# A nanobody against a bacterial CENP-V/GFA domain-containing protein

The starting design was a nanobody that sat against its target, a bacterial CENP-V/GFA domain-containing protein, using all three CDR loops and some framework.

Target: MSDLEGGCACGSVRYKITQPPIAVGVCHCRQCQYSSGGGPNYVALAPRTAFELTKGYPKGFKSAGGSGSDVERVFCPECGTPLYSDPASMPFLAVKVGSLDDPSALSPAMHIWTAEAPPWHQMTPGLPAFPQGPPG

Starting nanobody: QVQLVESGGGLVQAGGSLRLSCAASGSTSSIFGMGWYRQAPGKQRDFLAVIVSGGNTNYADSVKGRFTISRDNAKNTAYLQMNSLKVEDTAVYYCAAFGFTPDFKEYWGQGTQVTVSS

Computed backbone of the complex, before any changes:
């Protein structure tokens, strides 16, 4: 209902999300560990039509996804804060929850790719945990 | 390794309704979400609706209130109920499926034609 707002640590890039994310999760895969500097990735899937850049111009690093479609990792060029991933063929952006002004406004519903987690990644008691992607 | 087959398209008068189906087969345990898109001649493919594991949905503004996406997980099938159809809804309708994975692997059906006559 309420808009979620966020951006980078230095304030040069700002955004808002105007509809609830369609999923919020914690991904423990190796790629997410690299992107998070060792931790899991706390990610919210925001509908594309609900996401707006409100200030600044972020920079992206583009790579091919598993189906050959591009995935762009978007970050602040001034301070390096990772902001979101933009999978070109998907109806959403994968927003990094840590870039929200109030990350506690969201609650992860699941842990995914736990088979790749080092032993010191803790899983929230009571949440479903999937060794790979969640079932449909 | 996932195959998607759309059905339920056809010719319908403006104001009418259609229900599209998308049956998934193959490695369906990798599917986190399913969605519907459409493409009119000479235009880009437009997002319409998505449903993910757990039942959360999202709709494009152009179809909100008229189209409803649903999913039968036991049959690995997504549905698009289309009401109050307009001539502007004429397009090829595509089903998509995707995993919640870092590489965002996606699968597409071959499409089904929907033609809305005035």
């Amino acid at each position: 209902m309420s808009d979620l707002e966020g951006g980078c640590a230095c304030g040069s890039v700002r955004y808002k999300i105007t509809q609830p994310p369609i999923a919020v999760g914690v991904c423990h895969c190796r790629q997410c560990q690299y992107s998070s500097g060792g931790g899991p990735n706390y990610v919210a899937l925001a509908p594309r039509t609900a996401f707006e850049l409100t200030k600044g111009y972020p920079k992206g690093f583009k790579s091919a996804g598993g189906s050959g479609s591009d995935v762009e990792r978007v970050f602040c060029p001034e301070c390096g804060t990772p902001l979101y991933s933009d999978p070109a063929s998907m109806p959403f952006l994968a927003v990094k929850v840590g870039s929200l002004d109030d990350p506690s406004a969201l609650s992860p519903a699941m842990h995914i790719w736990t088979a790749e987690a080092p032993p010191w990644h803790q899983m929230t008691p009571g949440l479903p945990a999937f060794p790979q992607g969640p079932p449909g | 390794q996932v195959q998607l087959v759309e059905s339920g398209g056809g010719l319908v008068q403006a104001g009418g309704s259609l229900r599209l189906s998308c049956a998934a087969s193959g490695s369906t345990s990798s599917i986190f979400g399913m969605g519907w898109y459409r493409q009119a001649p000479g235009k880009q493919r437009d997002f319409l609706a998505v449903i993910v594991s757990g039942g959360n949905t999202n709709y494009a503004d152009s179809v909100k209130g008229r189209f409803t996406i649903s999913r039968d997980n036991a049959k690995n099938t997504a549905y698009l109920q289309m009401n109050s159809l307009k001539v502007e809804d004429t397009a090829v309708y595509y089903c998509a499926a995707f995993g919640f994975t870092p590489d965002f692997k996606e699968y597409w059906g071959q499409g089904t034609q929907v033609t809305v006559s005035s």

Numbering is sequential along each chain. Binder Phe32 and Phe100 covered a hydrophobic surface around target Met110, while binder Phe98 and Phe104 lay against target Met90 and Phe92. Binder Asn56 hydrogen-bonded to the backbone of target Ile22, and binder Glu106 to target Ser67, Ser69 and Ser89.

All structures and binding effects here are model predictions, and experiments might disagree.

## CDR3 and CDR2 across the target face

Combining S29D, F98L, T101D and D103S gave a predicted loss. The smaller Leu98 traded target Phe92 for Pro91, and Asp101 put a charge against target Trp113. Ser103 kept a backbone hydrogen bond to target Gly66 but lost the packing there. Any of these may have contributed.

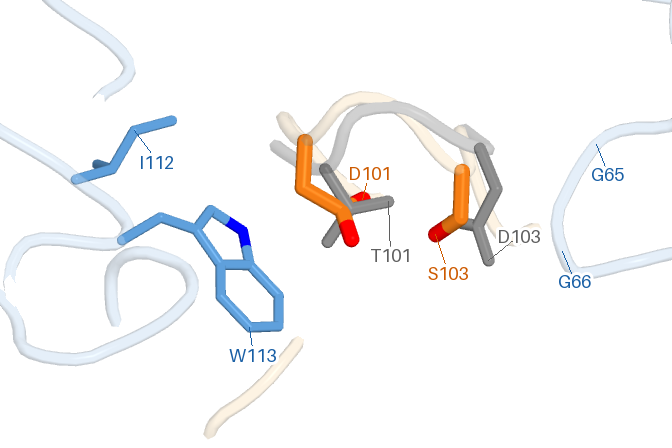
D103S and T101D near target Gly66 and Trp113, with old side chains gray, new ones orange and target residues blue. The close-ups each come from a single predicted structure, whose polar contacts are dashed; some don't hold up in repeat predictions, and the text doesn't count them.

With S53W, N58H and D103N, predicted affinity rose, making this design the current lead. Trp53 exchanged serine's hydrogen bond to the target Pro135 backbone for packing against target Met110, Pro128, Phe130 and Pro134, a nonpolar patch suited to a large ring. His58 lost the bond to target Gln19, Asn103 moved to target Gln31, and the pose shifted, so no single change could be credited.

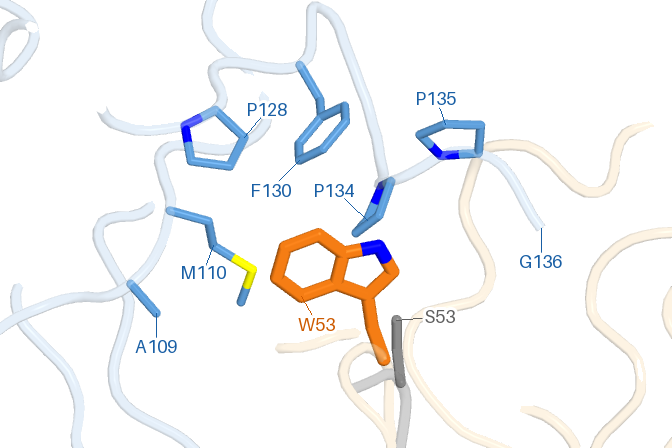
S53W among target Met110, Pro128, Phe130 and Pro134.

## CDR1 and the CDR3 tip

S29W, S30Y, F32L and F104L together were computed to be strongly unfavorable. Trp29 lacked serine's hydrogen bonds to target Gln132 and Gly133, and Leu32 only grazed target Leu45 and Met110, where phenylalanine had rested. Leu104 left target Cys29 and Trp113 for Pro87. Tyr30 reached target Trp113, apparently without compensating.

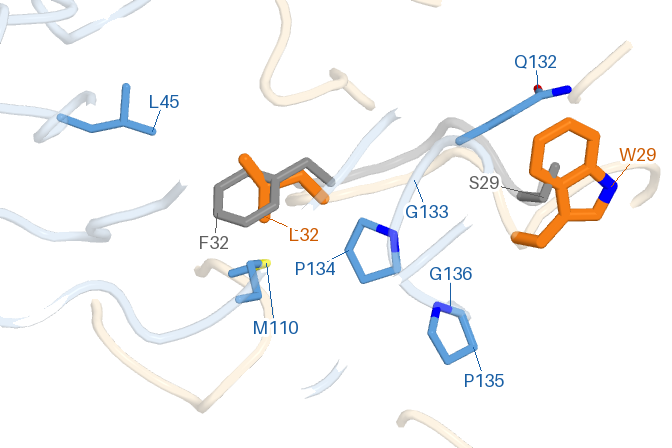
S29W and F32L near target Leu45, Met110 and Gln132.

Predicted affinity fell with S29Y, T57Y, T101W and F104V. Trp101 left target Cys27 for Val43, Ser85 and Ala94, and Val104 moved to target Met90, while Tyr57 stayed peripheral. The hydrogen bonds of binder Ser29 disappeared again, a possible cost of bulk there.

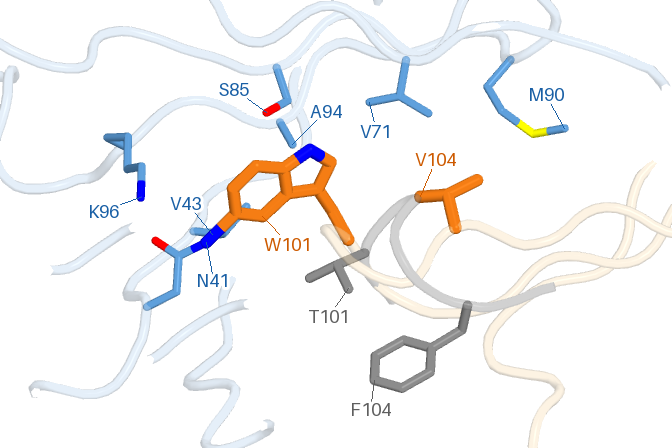
T101W and F104V near target Val43, Ser85, Met90 and Ala94.

S30Y alone left predicted affinity about level and was not kept. Serine had no stable partner, and tyrosine merely brushed target Trp113 and Gly133, probably burying little surface.

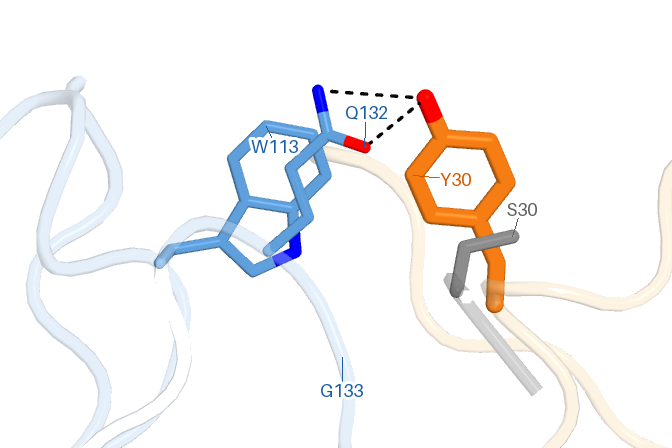
S30Y beside target Trp113 and Gly133.

## The Ile22 edge and the surrounding loops

N56Y brought a large predicted loss. Tyrosine still lay against target Ile22 but lacked asparagine's hydrogen bond to its backbone. This suggested that a precisely placed polar group mattered more here than added surface.

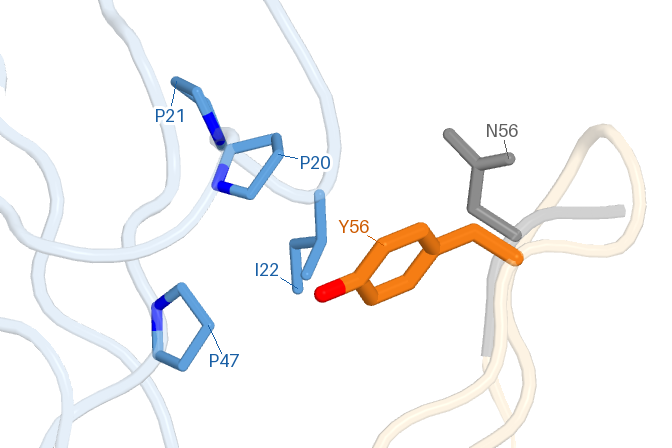
N56Y beside target Ile22 and Pro47.

For H58Y, F98H, P102Y and F104L, predicted affinity fell sharply. Tyr58 added a hydrogen bond to target Thr49, Tyr102 added target Ser85, and Leu104 swapped target Cys29 for Pro134. However, the more polar His98 largely withdrew from target Met90 and Phe92, which may have outweighed those additions.

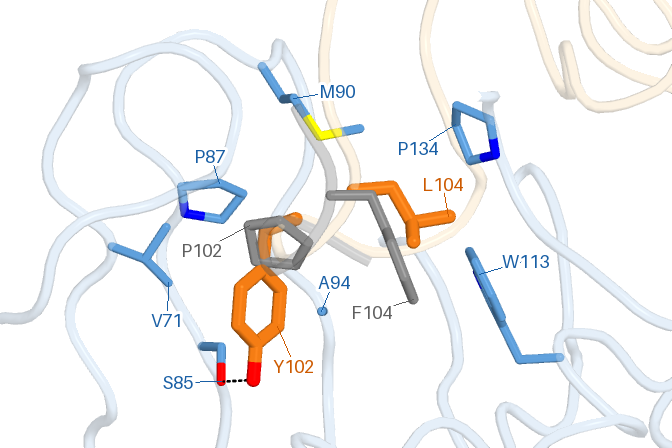
P102Y and F104L near target Val71, Ser85, Pro87 and Trp113.

N103G was computed to be unfavorable. Glycine gave up asparagine's packing against target Gln31, and binder Phe100 lost target Gly25 and Val43. Although other contacts formed, extra flexibility may have unsettled the loop.

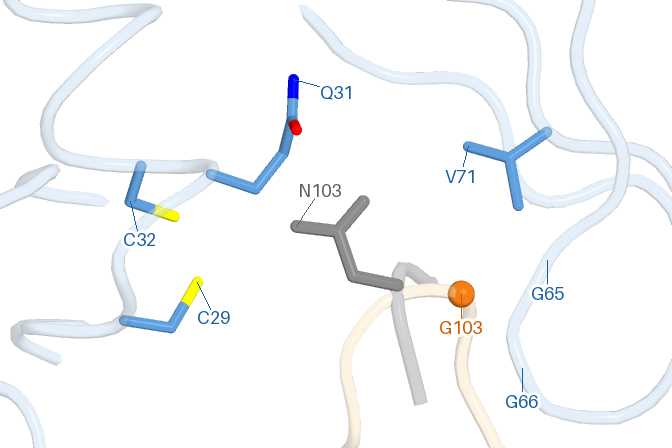
N103G near target Gln31, Gly65 and Gly66.

T28N made no appreciable predicted difference and was dropped. Neither side chain engaged the target steadily, consistent with a position outside the interface.

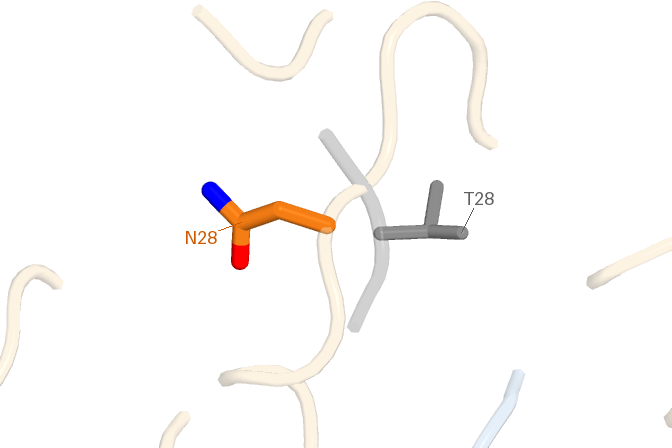
T28N, with no target residue close enough to draw.

A large predicted loss followed S29Y, V50D and N56S. No reliable pose emerged, so contacts could not explain it. In the current lead, Ser29 and Asn56 supplied hydrogen bonds, and Val50 touched target Phe92, where a charge would probably be costly.

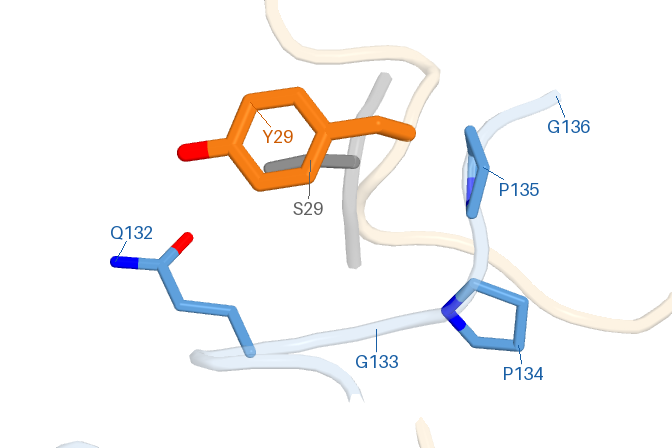
S29Y near target Gln132 and Gly133, with the variant laid onto the current lead's pose.

Predicted affinity also fell with N56D. Aspartate lost both the packing and the backbone hydrogen bond at target Ile22. It matches asparagine in size, but its charged side chain cannot donate a hydrogen bond, so the amide was probably what this site required.

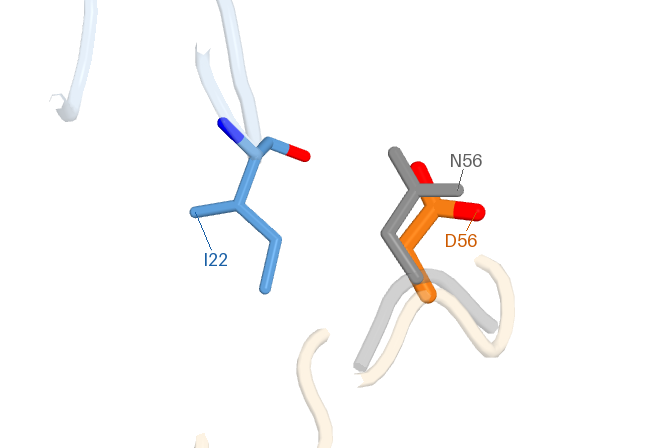
N56D beside target Ile22.

## Around target Met90 and Trp113

F98Y produced a predicted gain and became the current lead. The ring kept target Met90 and exchanged Phe92 for Pro91. The pose shifted too, bringing binder Phe32 onto target Phe92 and binder Phe100 onto target Cys27 and Cys29. No hydrogen bond from the new hydroxyl to the target appeared, so the benefit may have come from this repositioning.

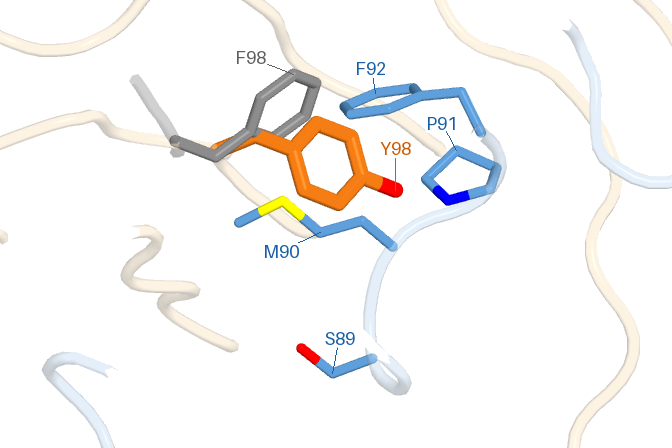
F98Y against target Met90, Pro91 and Phe92.

F100V was computed to be unfavorable. Valine retained the backbone hydrogen bond to target Trp113 and picked up Ile112, but lost target Cys27 and Cys29. The ring's longer reach apparently mattered.

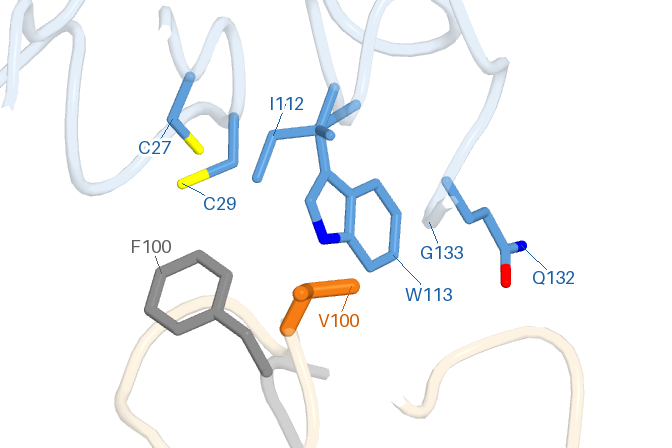
F100V near target Cys27, Cys29, Ile112 and Trp113.

With P102G, predicted affinity held about steady, and the current lead stayed. Glycine gave up proline's packing against target Cys29 and Trp113, perhaps offset by new contacts such as binder Val52 with target Leu45.

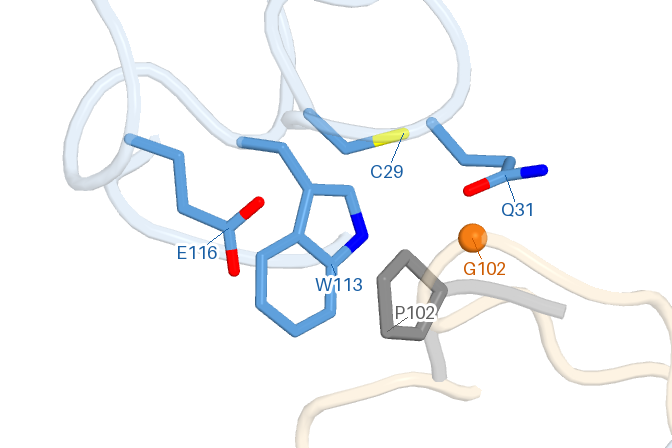
P102G near target Cys29, Gln31 and Trp113.

G54L, Y98F, P102G and E106D together were computed to be favorable and were kept. Leu54 reached hydrophobic target Met110 and Phe130, where glycine had made no lasting contact. The shorter Asp106 bonded to target Ser67, Ser69 and Ser89 and to the backbone of Gly66 and Ser67, extending glutamate's network. Phe98 retained tyrosine's partners, and Gly102 again made little contact. Leu54 and Asp106 were plausible contributors, though neither was tested alone.

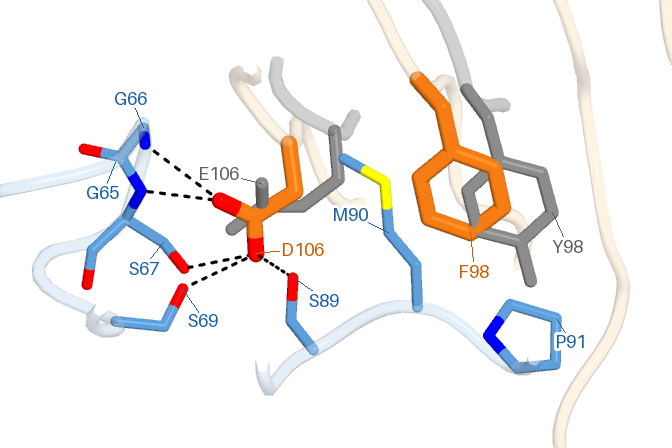
E106D and Y98F near target Ser67, Ser69, Ser89 and Met90.

## The whole interface

That design was the best overall, with predicted affinity far above the start. It carried S53W, G54L, N58H, P102G, D103N and E106D.

Final nanobody: QVQLVESGGGLVQAGGSLRLSCAASGSTSSIFGMGWYRQAPGKQRDFLAVIVWLGNTHYADSVKGRFTISRDNAKNTAYLQMNSLKVEDTAVYYCAAFGFTGNFKDYWGQGTQVTVSS

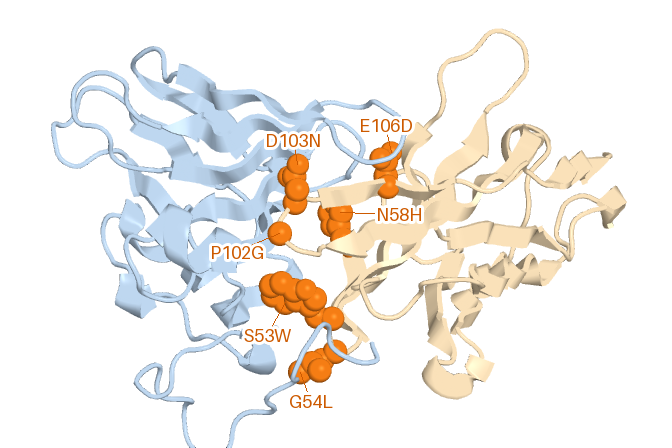
The final complex, target pale blue and binder pale orange, with side chains that differ from the start as orange spheres.

The predictions favored hydrophobic packing flanked by short polar side chains. On the binder, that meant a large aromatic at 53 and a nonpolar neighbor at 54 over target Met110, phenylalanine or tyrosine at 98 against target Met90, and aromatic rings at 100 and 104. The favored polar anchors were Asn56 at the target Ile22 backbone, Asn103 by target Ser63 and Ala64, and a carboxylate at 106 among the target's serines.

They disfavored replacing binder Asn56 with tyrosine or aspartate, shrinking Phe100, or putting glycine at 103. Bulk at binder position 29, charge at 50, and smaller side chains at 32, 98 or 104 also looked risky, though these appeared only in combined changes.